# Side-chain changes in a minibinder against a DUF2384 domain-containing protein

The binder covered a largely helical surface of its target, a DUF2384 domain-containing protein. Aromatic and aliphatic side chains lay there among glutamates and exposed backbone groups, and a segment near the amino terminus completed the site. All structures and binding outcomes described here came from computational prediction, and none was measured in an experiment.

Target sequence: MKHIKRYHVQENALMIVEDPGAAYVAGSGYFDFIQLSRSGILKRALLNLSRQLSFSLSELAQVLHISERTLQRYSDDAKLSADTSERAILLSRLYQRGTAVFGDLENFKEWMRTPLPAFNYQLPISLLDTTFGFQLIQDELGRIEHGLFA

Starting minibinder, 94 residues: SEEERDAEIAALFQEGRKIIMSMWFHIKMGVKEYEEEFEKGRQEYAEIRRDADEYSFEELREKLEELIAYLEEKYPLVKAAAEELKAAREAAEQ

Structure prediction before any mutation:
């Protein structure tokens, strides 16, 4: 009977970017993400996340399902809607997973902007306007990880 | 403690895995140099992981540290080749 190996690669928290006054952090349990979505993340936290991930305003707006104008209208202290906050959290968690799989945020960022056969030569980043796109990318990350380290 | 030793081993596996993935990424993006060095590192990682239960803590740590030293020696070569490839592609676009 084979031993279950005790040593596992742990996913590093990438971050949901916090303003100095926010106490909640990335890497919490799902109930914390539900509560965070419902209460709303601050625009300032979203913009810091966007900067870390190198998203343009247009790309960010597409992922969040809001117009650039609407996004620009929020003050930095404004809380985003539950739906917008949830999508920002999903984005942060996707990049945390991708960084853990690739071992390097900048390499993962480049991969997300590369036309890939697995996505019919679309850019992975262009698929993030739907939750199906998030799932396709998560599945591909699993296949990469399994194929190299199974 | 045993928990501290397990955490140290897990961190070493994760360190090796991260370097291997970084090398893989550059090869996937077109670097043709050092594919054999990458595959050697990947295979050694897999063998250490497969046989981990057969080693003492000290033996396993030593094997992982040797693998990491090898990977740290080779990764800069892969990265330099990746930078040369990127520069060549940018020049061809002009």
């Amino acid at each position: 009977m084979k031993h279950i190996k005790r040593y596992h690669v742990q996913e590093n928290a990438l971050m949901i970017v916090e303003d100095p006054g926010a106490a909640y952090v990335a890497g919490s349990g799902y109930f914390d993400f539900i509560q965070l979505s419902r209460s709303g993340i601050l625009k300032r936290a979203l913009l810091n996340l966007s900067r870390q991930l190198s998203f343009s305003l247009s790309e960010l707006a597409q992922v969040l399902h809001i117009s650039e104008r609407t996004l620009q209208r929020y003050s930095d202290d404004a809380k985003l809607s539950a739906d917008t906050s949830e999508r920002a959290i999903l984005l942060s968690r996707l990049y945390q997973r991708g960084t853990a799989v690739f071992g390097d945020l900048e390499n993962f960022k480049e991969w997300m902007r590369t036309p890939l056969p697995a996505f019919n030569y679309q850019l992975p980043i262009s698929l993030l306007d739907t939750t199906f796109g998030f799932q396709l990318i998560q599945d591909e990350l699993g296949r990469i990880e399994h194929g190299l380290f199974a | 403690s045993e928990e501290e030793r397990d955490a140290e081993i897990a961190a070493l596996f994760q360190e090796g895995r991260k370097i291997i993935m970084s090398m893989w990424f550059h090869i996937k993006m077109g670097v043709k140099e050092y594919e054999e060095e990458f595959e050697k590192g990947r295979q050694e990682y897999a063998e250490i992981r497969r046989d981990a239960d057969e080693y003492s803590f000290e033996e396993l740590r030593e094997k992982l540290e040797e693998l990491i030293a090898y990977l740290e020696e080779k990764y800069p070569l892969v990265k330099a080749a990746a930078e040369e490839l990127k520069a060549a592609r940018e020049a061809a676009e002009q």

In the starting design, the binder's first helix supplied most of the interface, running from target Tyr7 past Phe102 and Phe149 to Thr114. Its second helix met target Leu148 and Phe149. Each step altered the parent sequence, meaning the best design up to that point, and was judged against it.

## Step 1: K28Q

The change K28Q, in the first helix, ranked better and entered the parent sequence. Neither lysine nor glutamine held a steady contact with the target. A positive charge was removed, but the contacts did not explain the gain.

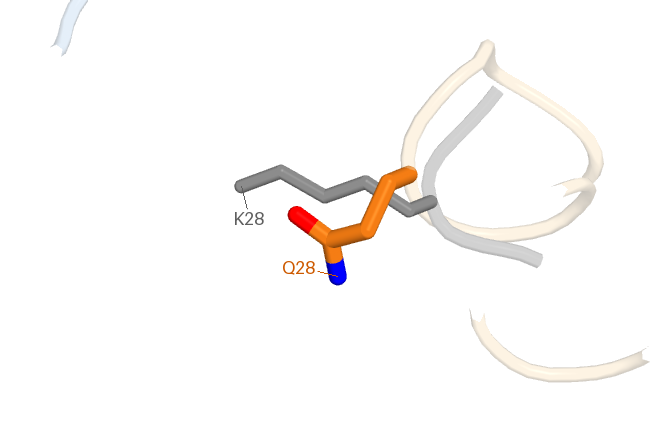
The K28Q site, with the old side chain in gray and the new in orange; target residues, blue in other close-ups, are too distant to be drawn. Here and below, any dashes link polar atoms that lie close in one sampled model; the discussion ignores those that don't recur across predictions.

## Step 2: R17E, I20R and F25Y

Together, R17E, I20R and F25Y ranked far worse and were discarded. In the parent, Arg17 formed a salt bridge with target Glu145 and hydrogen bonds to the backbone of Ala100 and Val101. Binder Ile20 lay against target Phe149, and Phe25 against target Phe102, Asn107, Glu110 and Trp111. The variant could not be placed reliably, so its contacts were unknown. Charge reversal beside Glu145 was a plausible cause, though not separable from the other changes.

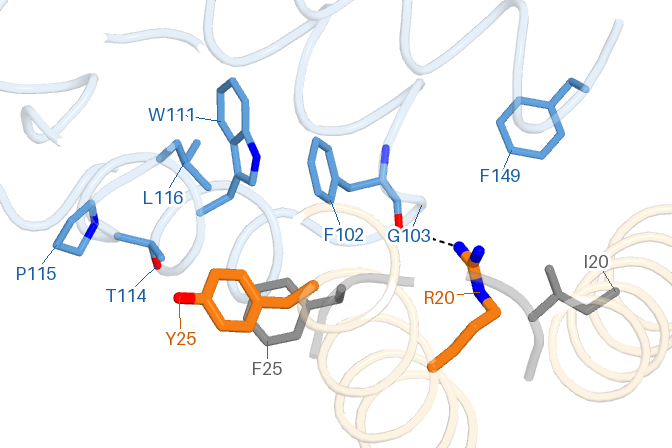
F25Y and I20R, with target residues including Phe102, Trp111 and Phe149.

## Step 3: A46V

With A46V, in the second helix, the design was predicted to bind better, and the change was kept. Alanine had made no lasting contact, whereas valine reached target Phe149. Its added methyl groups probably extended the nonpolar cover that binder Ile20, Met21 and Tyr45 already gave this ring.

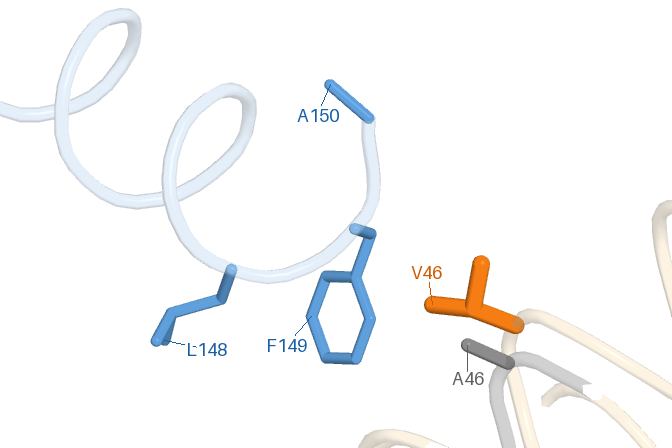
A46V beside target Leu148, Phe149 and Ala150.

## Step 4: W24Y

W24Y produced a far poorer predicted binder and was not retained. Like tryptophan, tyrosine touched target Phe102, Ile144 and Leu148, but the binder shifted. Arg17 lost its hydrogen bonds to the backbone of target Ala100 and Val101. New contacts, including a salt bridge from Asp6 to target Lys5 and a hydrogen bond from Ser22 to the target Phe102 backbone, apparently did not compensate. Among these neighbours, the smaller ring seemed to seat the first helix less favorably.

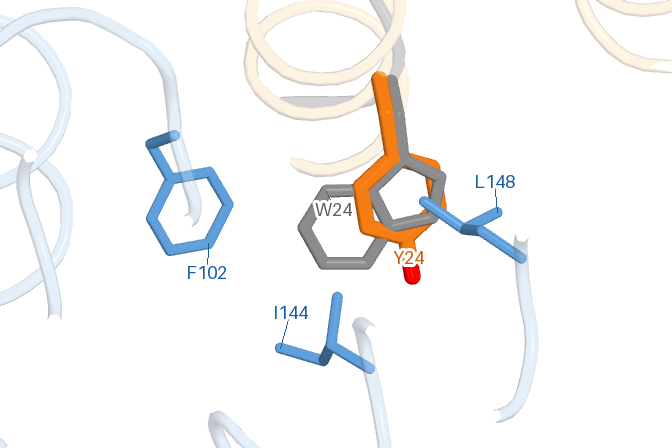
W24Y with target Phe102, Ile144 and Leu148, the old binder laid onto the new pose.

## Step 5: M29H

M29H was expected to hurt binding, so methionine stayed. Both side chains rested against target Thr114, but with histidine the binder moved and Phe25 left target Phe102 and Asn107. Lys18 gained contact with target Asp104, and Ser22 a hydrogen bond to target Asn107. The rigid, polar ring may have fitted this edge of the site less easily than flexible methionine.

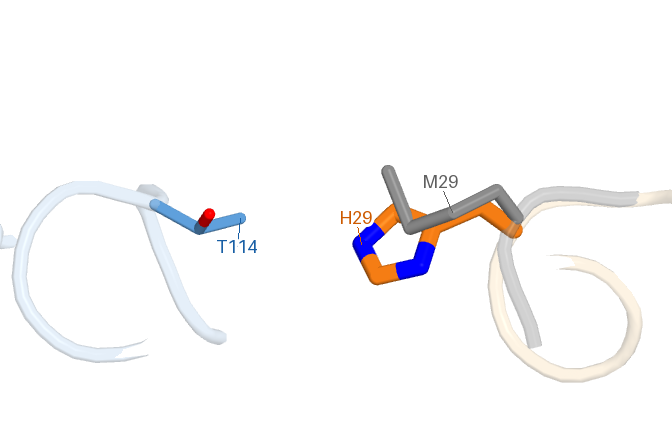
M29H beside target Thr114, with the old binder superimposed on the new pose.

## Step 6: H26L

The H26L variant ranked worse and was set aside. Neither residue engaged the target steadily, yet the pose changed. Lys18 and Ser22 gained the same contacts as in the preceding step, while Phe25 parted from target Asn107. Any effect of the leucine therefore appeared indirect.

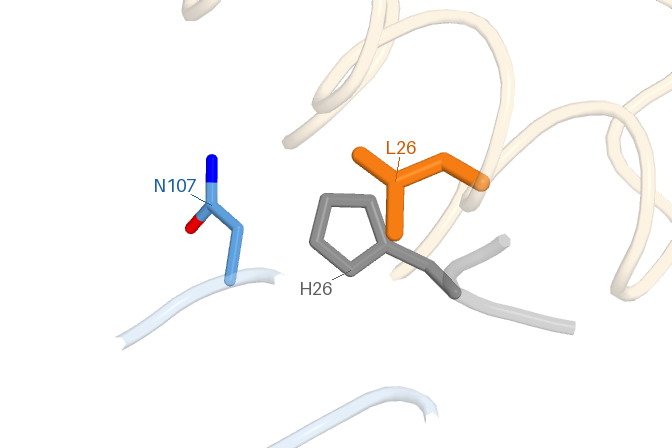
H26L and target Asn107.

## Step 7: K18Y, R42M and V46R

The combination of K18Y, R42M and V46R was predicted to bind far worse, leaving the parent sequence unchanged. Tyr18 kept the lysine's contact with target Gly103 and added Tyr7. Met42 lay against target Leu148 and Phe149 but lacked the arginine's hydrogen bond to the Leu148 backbone. Arg46 bonded to the backbone of target Gly147 and Leu148, giving up the valine's contact with Phe149. Moving the arginine along the second helix may thus have cost useful nonpolar packing, although no single change could be blamed.

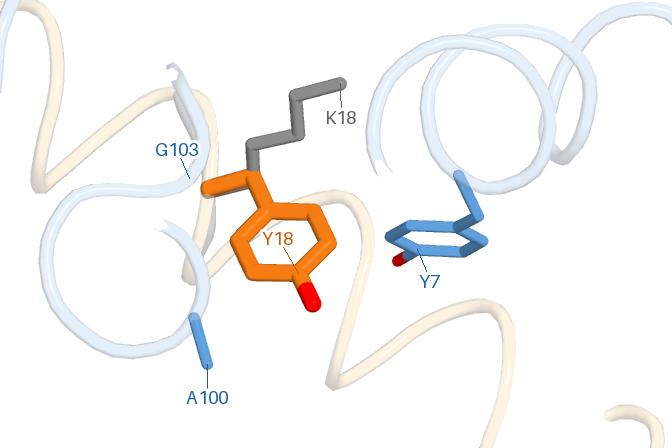
K18Y with target Tyr7, Ala100 and Gly103, the old binder overlaid on the new pose.

## Step 8: R17K, R42A and Y45H

A design carrying R17K, R42A and Y45H ranked far worse and was dropped. Lys17 preserved the salt bridge to target Glu145 and the contact with Phe149, but not the backbone hydrogen bonds. Ala42 no longer reached target Leu148, while His45 still met target Phe149. The result suggested that charge alone was insufficient, since arginine's guanidinium group can bridge several acceptors at once, but the smaller ring at position 45 may also have contributed.

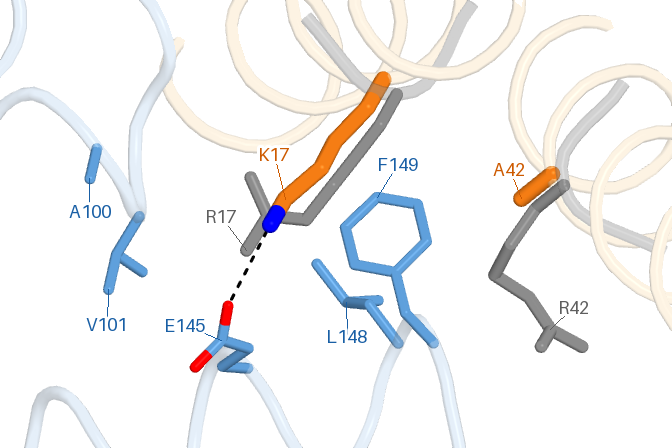
R17K and R42A among target Ala100, Val101, Glu145, Leu148 and Phe149.

## Step 9: K18Q

On its own, K18Q gave a poorer predicted binder, and lysine was retained. Lys18 had lain against target Gly103, which glutamine only grazed, and neighbouring Arg17 lost its hydrogen bond to the target Val101 backbone. The longer lysine may have helped to steady this part of the first helix.

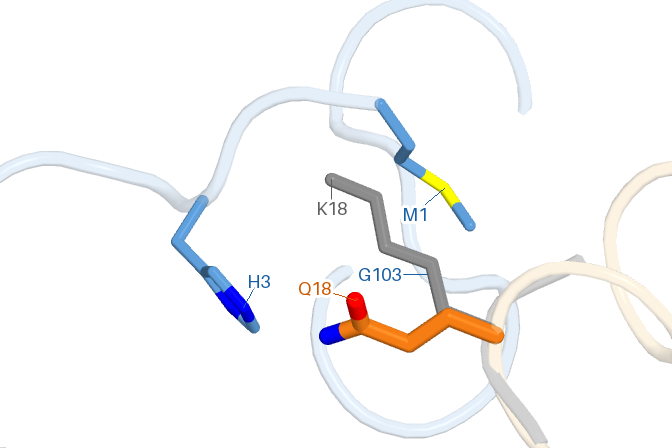
K18Q with target Met1, His3 and Gly103.

## Step 10: R17I, K18N and Y45M

R17I, K18N and Y45M were jointly expected to hurt binding greatly and were not carried forward. Ile17 and Met45 still touched target Phe149, and Asn18 target Gly103. Isoleucine, however, could form neither the salt bridge nor the backbone hydrogen bonds of Arg17, and binder Arg49 lost its packing and backbone hydrogen bond with target Phe149. These polar losses offered a likely explanation, without isolating one change.

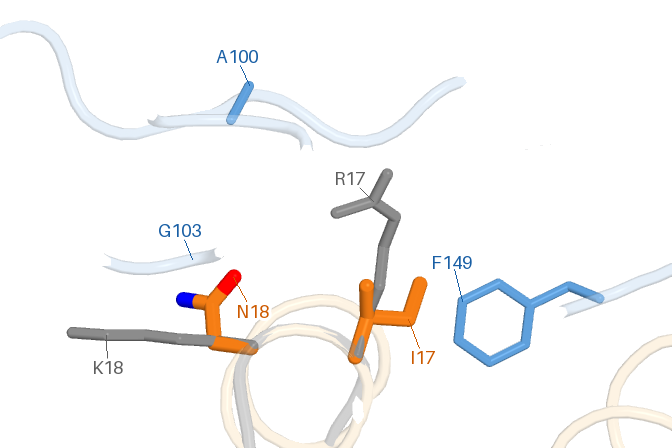
R17I and K18N with target Ala100, Gly103 and Phe149, the old binder laid onto the new pose.

## Step 11: M21V

M21V ranked far worse and was rejected. From the middle of the interface, Met21 had reached target Val101, Phe102, Leu148 and Phe149, whereas valine met only the phenylalanines. The short, branched side chain probably left this hydrophobic space underfilled, and valine is also less suited to a helix.

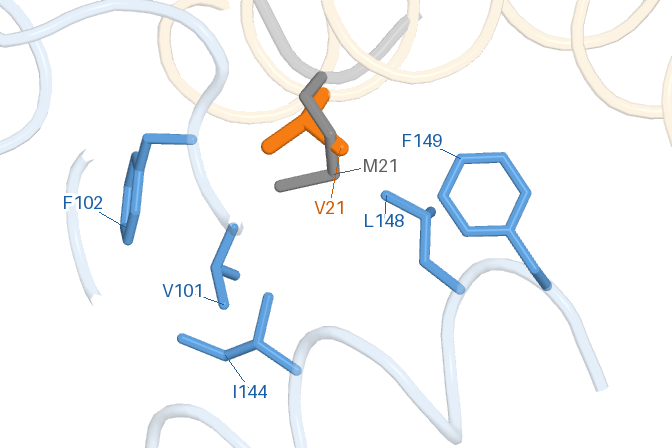
M21V among target Val101, Phe102, Ile144, Leu148 and Phe149.

## Step 12: W24L

With W24L the design was predicted to bind far worse, and the parent sequence stood. Leucine kept contact with target Leu148 but lost Phe102 and Ile144. The binder shifted, and Arg17 again lost its hydrogen bonds to the target backbone, although Ser22 bonded to the target Phe102 backbone and Phe38 reached target Leu148. Leucine seemed too short to span the patch that tryptophan had covered.

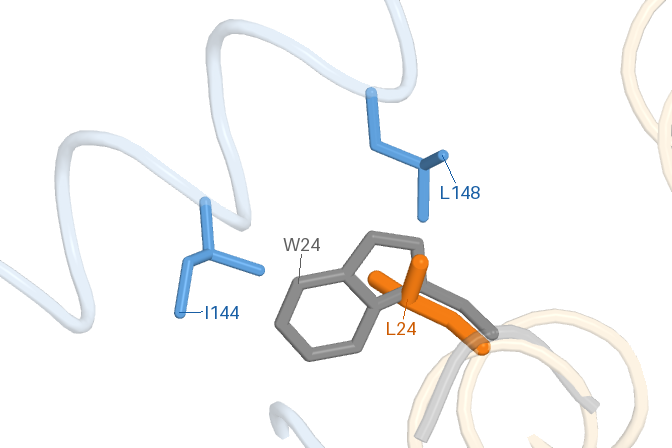
W24L beside target Ile144 and Leu148, with the old binder superimposed on the new pose.

## Step 13: W24I, F25Q and V46N

Combining W24I, F25Q and V46N yielded a far poorer predicted binder, which was discarded. Ile24 touched target Phe102 and Leu148 but not Ile144. Gln25 exchanged the phenylalanine's packing for a hydrogen bond to target Glu110 and contact with Thr114. Asn46 stayed against target Phe149 and bonded to the Leu148 backbone. The pose shifted, bringing further contacts, including a hydrogen bond from Gln28 to target Trp111. Taken together, the new polar bonds apparently failed to repay the lost hydrophobic surface.

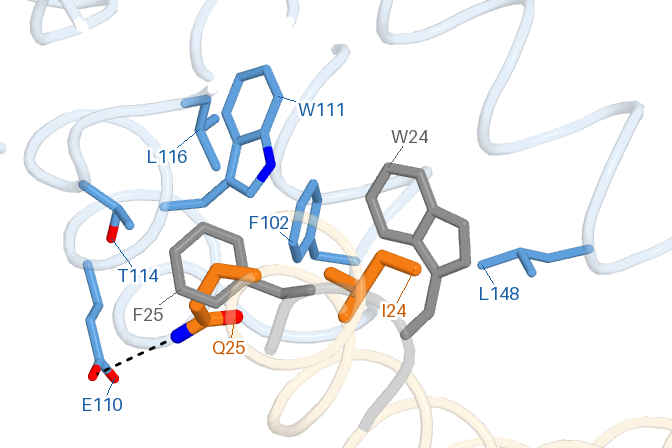
F25Q and W24I with target residues including Phe102, Glu110, Trp111 and Leu148, the old binder overlaid on the new pose.

## Step 14: W24Y, F25I and P76A

The set W24Y, F25I and P76A ranked better and became the parent sequence. Tyr24 met target Ile144 and Leu148 but no longer Phe102, while Ile25 kept the phenylalanine's contacts with target Phe102, Asn107, Glu110 and Trp111. Position 76, in the third helix, made no steady contact before or after. In the shifted pose, Gln14 bonded to the target Gly103 backbone, Arg17 touched that glycine, and Lys18 reached target Asp104. Arg17 lost its bond to target Ala100 but kept that to Val101.

Because W24Y alone had ranked far worse, its effect evidently depended on context. A smaller nonpolar neighbour may have let the tyrosine settle differently, but a contribution from P76A could not be excluded.

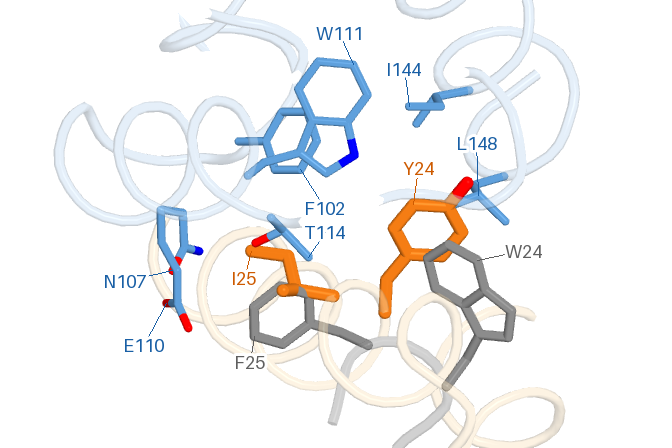
F25I and W24Y with target residues including Phe102, Trp111, Ile144 and Leu148.

## Step 15: I25H, H26K and R50I

Against this parent, I25H, H26K and R50I were predicted to bind far worse and were not kept. His25 remained beside target Glu110 and Trp111 and hydrogen-bonded to Thr114, but left Phe102 and Asn107. Lys26 formed a salt bridge with target Glu110, which histidine had only brushed. Position 50 made no steady contact in either form, and Arg17 lost touch with target Gly103. As in step 13, a polar residue at position 25 had withdrawn from target Phe102, a possible cause that neither step isolated.

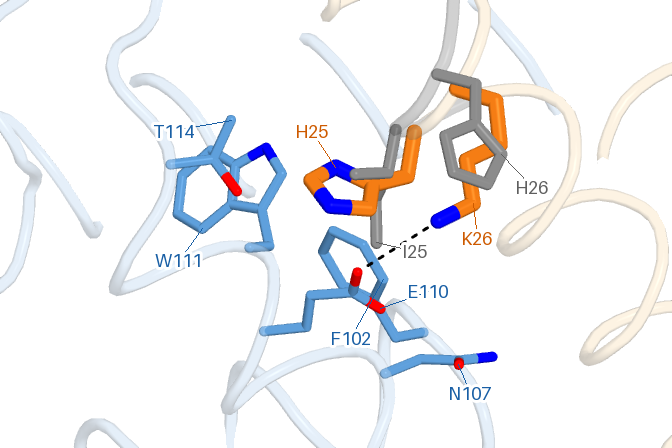
I25H and H26K with target Phe102, Asn107, Glu110, Trp111 and Thr114.

## Step 16: F38Y

F38Y ranked about the same, and phenylalanine remained. Either ring on the second helix made only glancing contact with target Leu148, so the added hydroxyl presumably had little to act on.

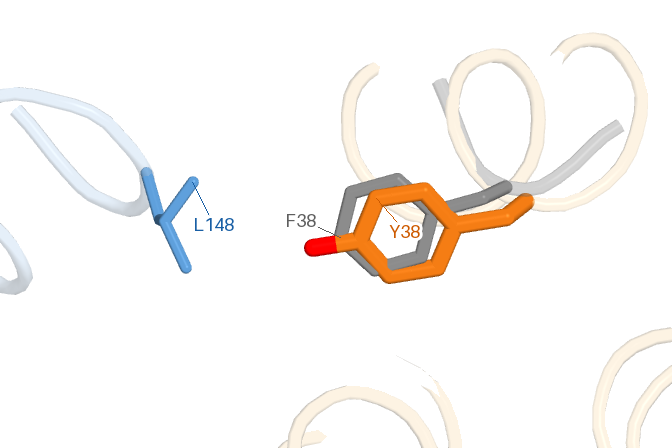
F38Y beside target Leu148.

## The resulting design and the preferences of the target

The best design arose in step 14 and ranked far better than the start, with a confidently predicted interface. It carried W24Y, F25I, K28Q, A46V and P76A.

Final sequence: SEEERDAEIAALFQEGRKIIMSMYIHIQMGVKEYEEEFEKGRQEYVEIRRDADEYSFEELREKLEELIAYLEEKYALVKAAAEELKAAREAAEQ

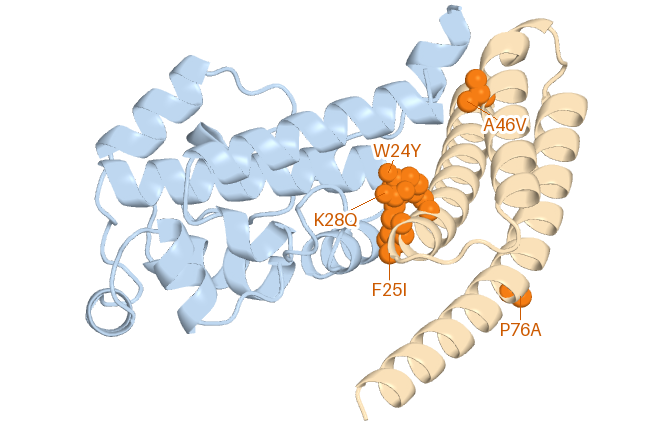
The whole final complex, with the target in pale blue, the binder in pale orange and side chains that differ from the start as orange spheres.

The predictions favored a hydrophobic centre over target Phe102, Ile144, Leu148 and Phe149. On the binder, this meant a long methionine at position 21, an aromatic ring at 24 and a nonpolar residue at 25, with Val46 joining Ile20 and Tyr45 around target Phe149. Tyrosine at 24 was favored only in the company of Ile25 and Ala76. Around this centre, the preferred designs kept Arg17 for target Glu145 and the nearby backbone, Lys18 beside it, and Arg42 and Arg49 for the backbone of target Leu148 and Phe149, although no arginine was changed alone. Methionine was preferred to histidine at 29 and, for reasons the contacts left open, histidine to leucine at 26 and glutamine to lysine at 28.

The predictions disfavored shortening Met21 or making position 24 aliphatic, as well as combinations that replaced Arg17 or Arg42 or made position 25 polar. Added hydrogen bonds and salt bridges did not rescue designs that had given up this central packing.